Side-chain preferences of a minibinder against Bradyrhizobium nitrate reductase

The target is a nitrate reductase from Bradyrhizobium, possibly a single domain of it, with the sequence: MRRRVQRTGYPQAVQELKLQTQKLLGLSDDVTVSVSELTCREPGCPDVETVVAILRDGEKPTIARIHKSIPDVTLDELKAAFDLRPRT

The starting binder is a 92-residue miniprotein: QNPNGAISANDVDEIVEIAQPAMRSLARAKEGEPDPGLSIRETKRLIRMVDAAKARLAATGEVRDPHFSPAFVRTMLNEAKRMLRALLKMLQ

The target site centres on strands bearing Ser34, Ser36, Leu38, Val51 and Ile63. Around them lie a helix carrying Tyr10, Pro11, Val14 and Lys18, a loop containing Pro61, and an arginine-rich N-terminal segment that includes Arg7. The binder meets this surface with helices 1 and 3 and the loop preceding helix 3.

All structures and binding effects are computed rather than measured, and may be mistaken. Each mutant is made from, and compared with, the best design so far, called the template.

1. Glu17 to Arg has a predicted affinity class of severely compromised. Glu17, on binder helix 1, has no persistent target contact, and the mutant cannot be placed with confidence. Repulsion from the nearby target Arg2, Arg4 and Arg41 is a plausible cause. The starting design remains the template.

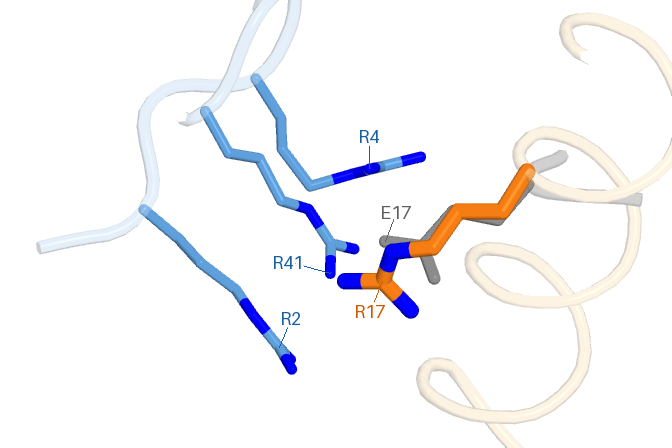
Glu17 to Arg overlaid on the template pose, with the old side chain gray, the new one orange, and target Arg2, Arg4 and Arg41 blue. The close-ups each come from a single predicted structure, whose polar contacts are dashed; the text goes by what most predictions agree on, which may be fewer bonds.

2. Predicted binding by the Gln20 to Tyr mutant trails far behind that of the template. Gln20, on binder helix 1, hydrogen-bonds to the backbone of target Glu37 and rests against target Leu38. Tyrosine yields no reliable pose, perhaps because its ring is too bulky to fit beside this strand.

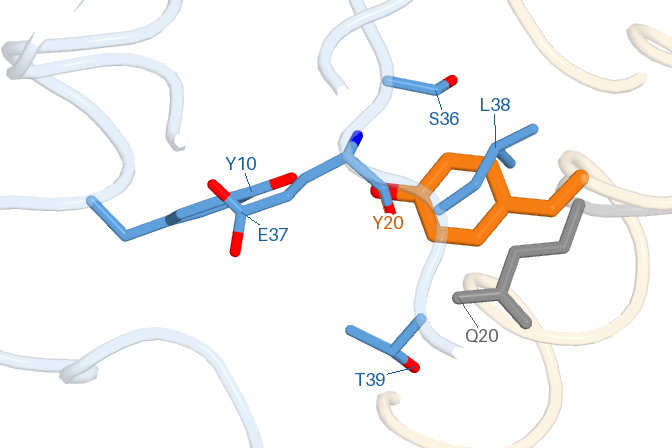
Gln20 to Tyr overlaid on the template pose, near target Tyr10, Ser36, Glu37 and Leu38.

3. Gln20 to Asn is modelled as an affinity-enhancing change. Asparagine gives up the backbone hydrogen bond but still touches target Leu38, while binder Val16 and Met83 gain packing against target Tyr10 and Ala53, respectively. The shorter amide may let the surfaces settle closer together. Asn20 is carried forward.

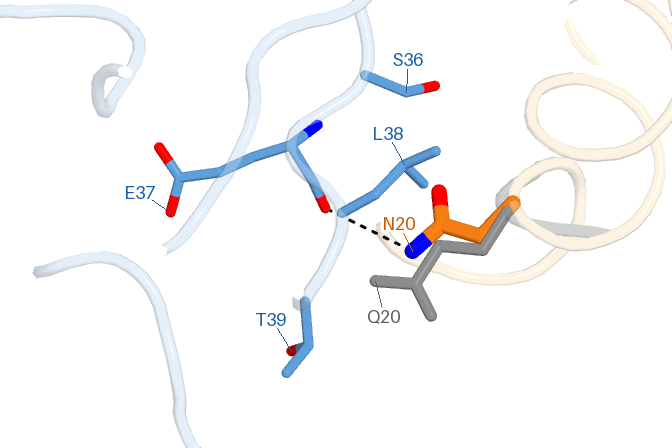
Gln20 to Asn beside target Ser36, Glu37, Leu38 and Thr39.

4. For Phe68 to Ile, computed affinity is greatly compromised. In the binder loop, phenylalanine lies against target Arg7, Tyr10 and Pro11, whereas isoleucine holds none of them, and contacts rearrange elsewhere. A branched aliphatic group probably lacks the reach and flat face that this patch favors.

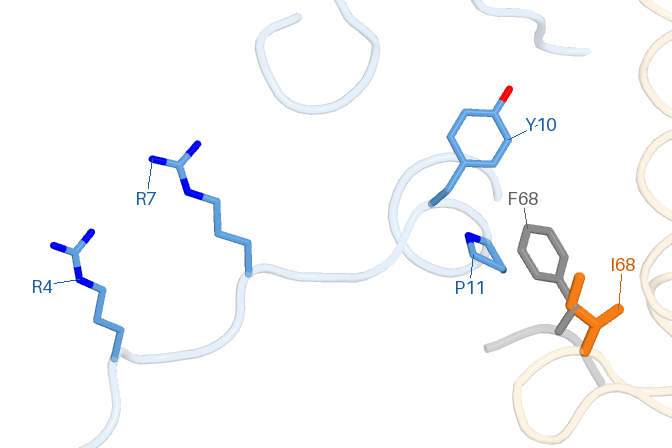
Phe68 to Ile with target Arg4, Arg7, Tyr10 and Pro11.

5. The Phe72 to Gln mutant falls far short of the template in predicted binding. Phe72, on binder helix 3, covers target Pro11, Val14 and Gln15. Glutamine makes no lasting contact, and binder His67 and Phe68 also lose some packing, suggesting that the ring both buries nonpolar surface and steadies the adjacent loop.

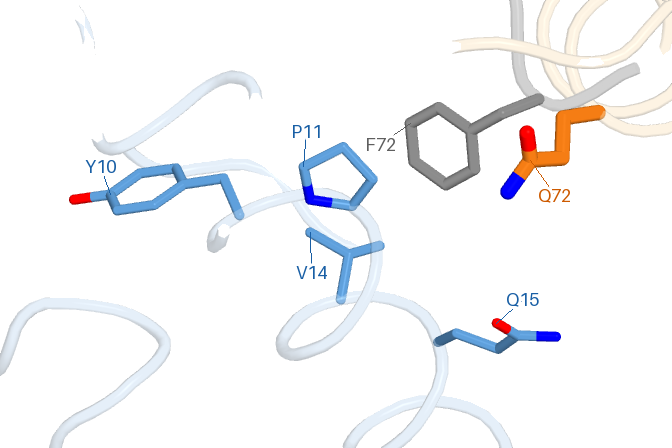
Phe72 to Gln with target Tyr10, Pro11, Val14 and Gln15.

6. Ala19 to His is predicted to enhance affinity. Alanine, on binder helix 1, has no regular partner, but histidine hydrogen-bonds to target Ser34 and Ser36. Its imidazole can both donate and accept hydrogen bonds, which likely suits these hydroxyls. Some packing is lost elsewhere, while new hydrogen bonds join the binder Ala9 backbone to target Arg7 and binder Lys30 to the target Pro61 backbone. His19 enters the template.

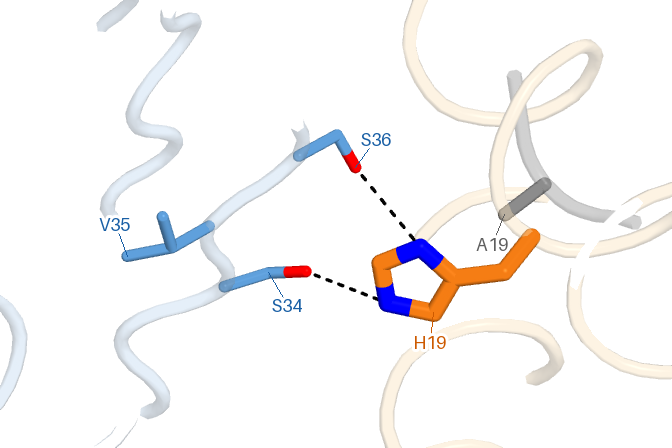
Ala19 to His beside target Ser34, Val35 and Ser36.

7. With Arg82 to Lys, expected affinity is essentially unaltered. Arg82, on binder helix 3, hydrogen-bonds to target Thr32, lies against it and Leu55, and forms a salt bridge with target Asp57. Lysine keeps only the Thr32 interactions, so the others appear dispensable. The template retains arginine.

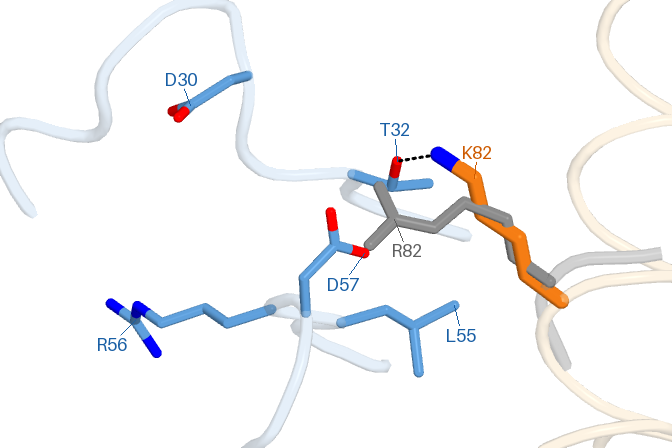
Arg82 to Lys with target Asp30, Thr32, Leu55 and Asp57.

8. Modelled binding by the Asn20 to Val mutant is far below the template's. Asparagine contacts target Leu38, yet valine, seemingly a natural partner for leucine, gives no dependable pose. Its branching near the helix backbone, or the loss of the polar amide, may be responsible.

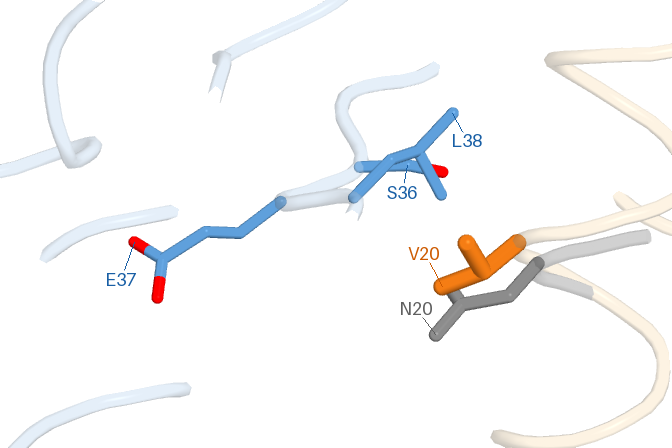
Asn20 to Val overlaid on the template pose, near target Ser36, Glu37 and Leu38.

9. Glu79 to Tyr is computed to be a strongly affinity-reducing change. Glu79, on binder helix 3, forms a salt bridge with target Lys18 and a hydrogen bond with target Ser34. Tyrosine instead leans on target Thr32, the binder shifts, and its Ala9 and Asp13 disengage from target Arg7. The carboxylate seems to hold the partners in register.

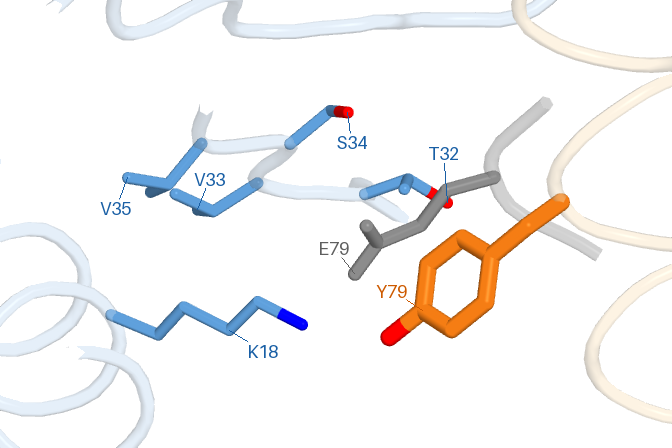
Glu79 to Tyr with target Lys18, Thr32 and Ser34.

10. For Glu33 to Pro, predicted affinity is heavily compromised. Neither residue at this binder loop position engages the target steadily, so contacts do not explain the result. Proline might restrict the backbone conformation following helix 1.

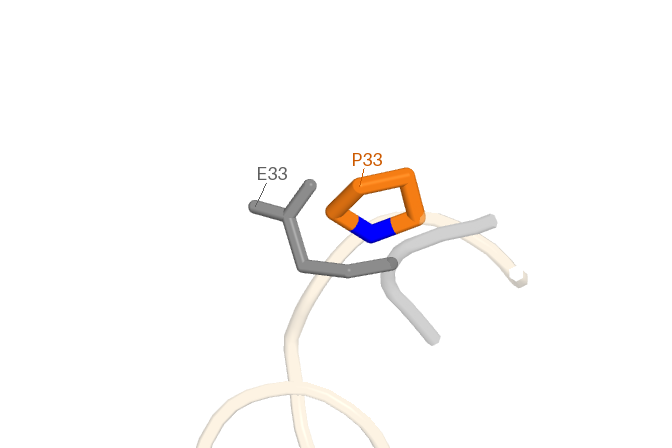
Glu33 to Pro, with no target residue close enough to be drawn.

11. The Asn20 to Glu mutant lags far behind the template in expected binding. Where asparagine sits against target Leu38, glutamate leaves the pose uncertain. Since the similarly sized glutamine is accommodated, the likelier problem is negative charge near the target strand and its Glu37 and Glu49.

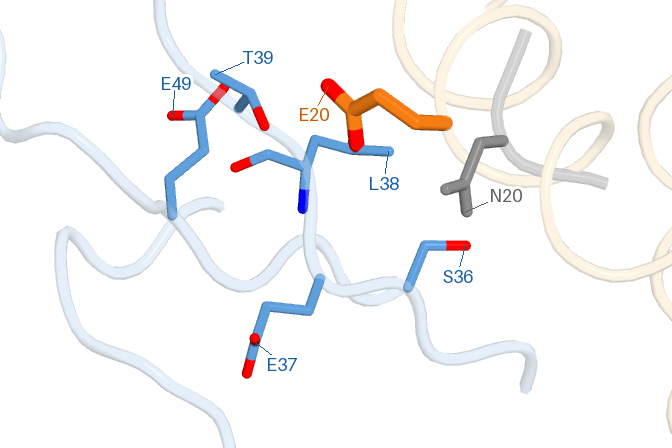
Asn20 to Glu overlaid on the template pose, near target Glu37, Leu38 and Glu49.

12. Arg28 to Ala is modelled as roughly affinity-neutral. The arginine, on binder helix 1, only grazes target Arg65, and alanine has no stable contact, so there is apparently little to lose. The mutation is not adopted.

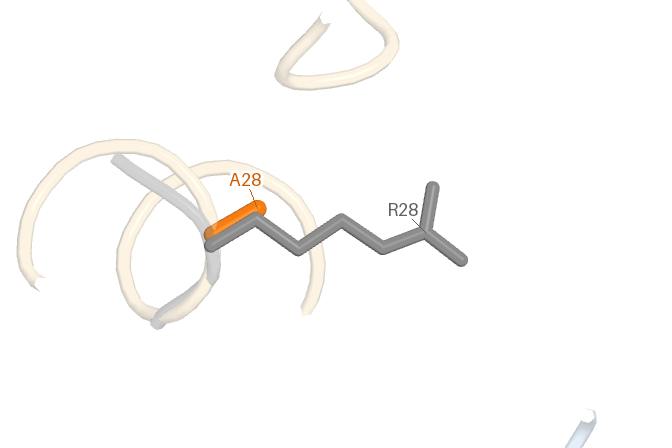
Arg28 to Ala, with no target residue within drawing range.

13. Arg82 to Leu leaves computed affinity largely unaltered. Leucine preserves packing against target Thr32 but forfeits the hydrogen bond to it and the salt bridge to target Asp57, while binder Met83 takes over contact with target Leu55. Modest packing seems sufficient here, and the template stays as it is.

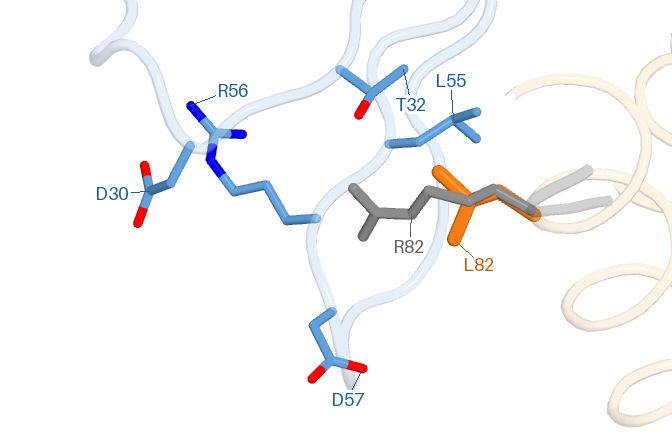
Arg82 to Leu with target Asp30, Thr32, Leu55 and Asp57.

14. Predicted binding by the Asp13 to Val mutant trails the template's by a wide margin. Asp13, on binder helix 1, forms salt bridges with target Arg4 and Arg7; with valine, no convincing pose emerges. Charge pairing with this basic segment is probably an important anchor.

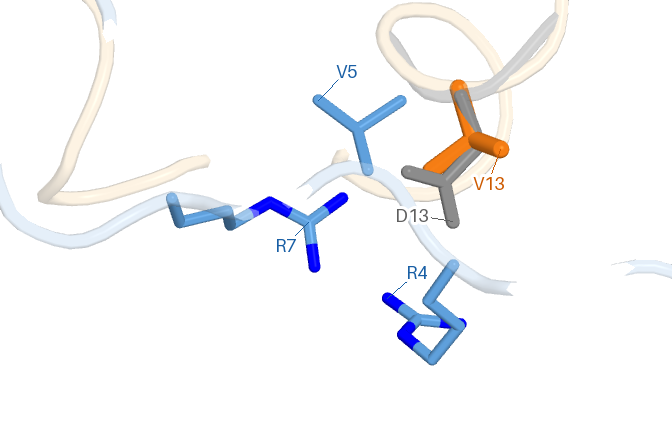
Asp13 to Val overlaid on the template pose, near target Arg4, Val5 and Arg7.

15. Glu79 to Met is expected to reduce affinity sharply. Methionine touches target Thr32 and Ser34 but cannot replace the salt bridge to target Lys18. The pose shifts again, and binder His19 loses its hydrogen bond to target Ser34. As a flexible chain fares poorly just as tyrosine does, the missing carboxylate is a likelier cause than bulk.

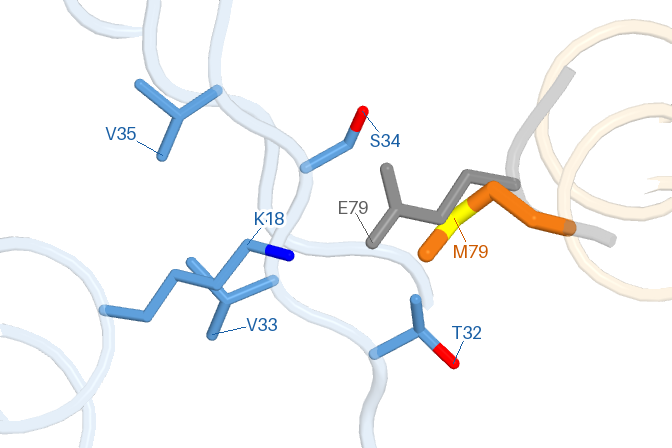
Glu79 to Met with target Lys18, Thr32 and Ser34.

16. For Lys30 to Val, predicted affinity is improved. Lysine, late in binder helix 1, contacts target Ile63 and hydrogen-bonds to the target Pro61 backbone. Valine loses that bond but nestles against both residues. A compact hydrophobic group plausibly suits this nonpolar patch better than a long, charged one. Val30 is carried forward.

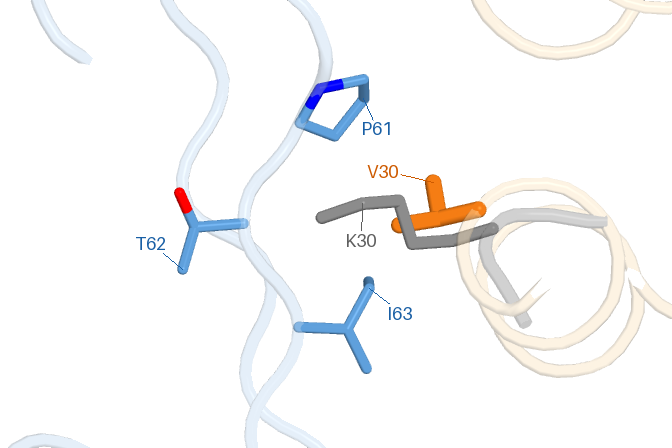
Lys30 to Val beside target Pro61, Thr62 and Ile63.

17. Modelled binding by the Glu17 to Asn mutant resembles that of the template. Glutamate has no consistent partner, while asparagine touches target Arg2, with small contact changes elsewhere. Removing the negative charge thus seems tolerable, which points to added positive charge or bulk as arginine's difficulty here. Glu17 is kept.

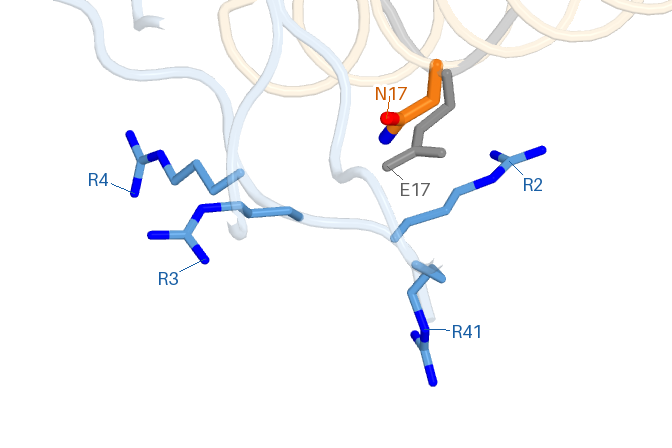
Glu17 to Asn with target Arg2, Arg3, Arg4 and Arg41.

18. Ala86 to Ile is computed to be about affinity-neutral. Alanine, on binder helix 3, just brushes target Leu55 and Pro61. Isoleucine makes fuller contact with that proline, but binder Arg82 trades packing against target Thr32 for a hydrogen bond to the target Leu55 backbone. These changes may offset one another, and Ala86 stays.

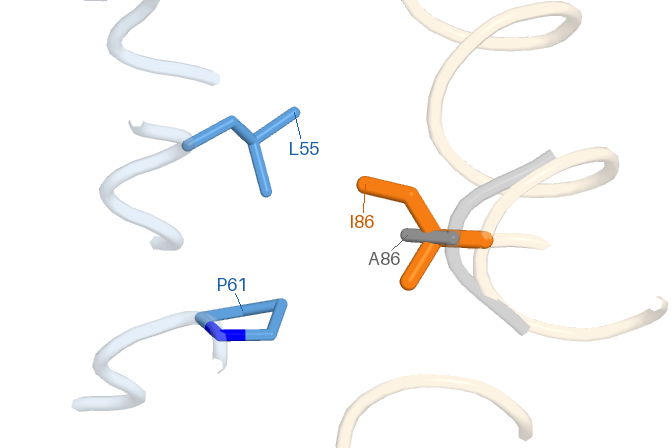
Ala86 to Ile beside target Leu55 and Pro61.

19. With His67 to Trp, predicted affinity is effectively unaltered. Either ring in this binder loop rests against target Arg7 and Thr8, although with tryptophan binder Ala9 loses its hydrogen bond to that arginine and binder Asp65 its packing. The larger ring appears to offer no net benefit and is not retained.

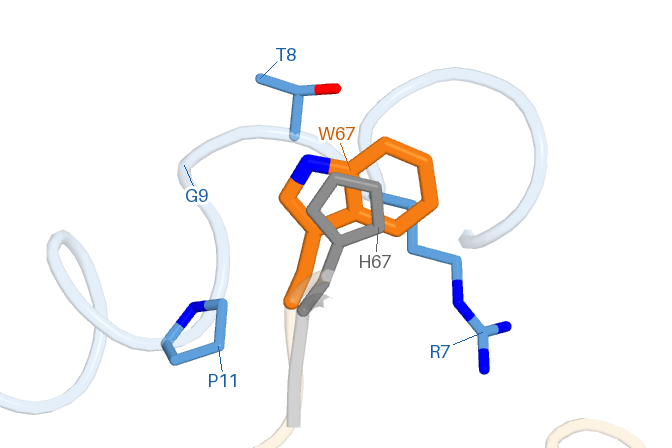
His67 to Trp with target Arg7, Thr8, Gly9 and Pro11.

The best design combines Ala19 to His, Gln20 to Asn and Lys30 to Val. It is predicted to bind far better than the start, with a confidently modelled interface. Its sequence is: QNPNGAISANDVDEIVEIHNPAMRSLARAVEGEPDPGLSIRETKRLIRMVDAAKARLAATGEVRDPHFSPAFVRTMLNEAKRMLRALLKMLQ

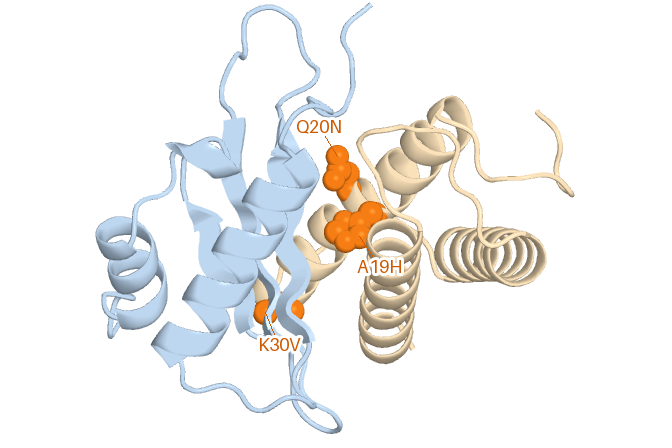
The final complex, with the target pale blue, the binder pale orange, and side chains that differ from the start as orange spheres.

Against this target, the predictions favor acidic anchors combined with aromatic packing. Binder Asp13 pairs with target Arg7, and binder Glu79 with target Lys18 and Ser34, while binder Phe68 and Phe72 cover the target helix around Pro11. Along binder helix 1, they favor a hydrogen-bonding histidine at 19 facing the target serines, a short neutral amide at 20 beside target Leu38, and a compact hydrophobic residue at 30 against target Pro61 and Ile63. Binder Met23 spans the central strands, although no mutant tests its contribution.

Binder positions 28, 67, 82 and 86 accept the substitutions tried with little predicted effect. The predictions disfavor uncharged replacements for the acids at 13 and 79, loss of the rings at 68 and 72, bulky, beta-branched or acidic residues at 20, arginine at 17 near the target's basic N-terminus, and proline at loop position 33.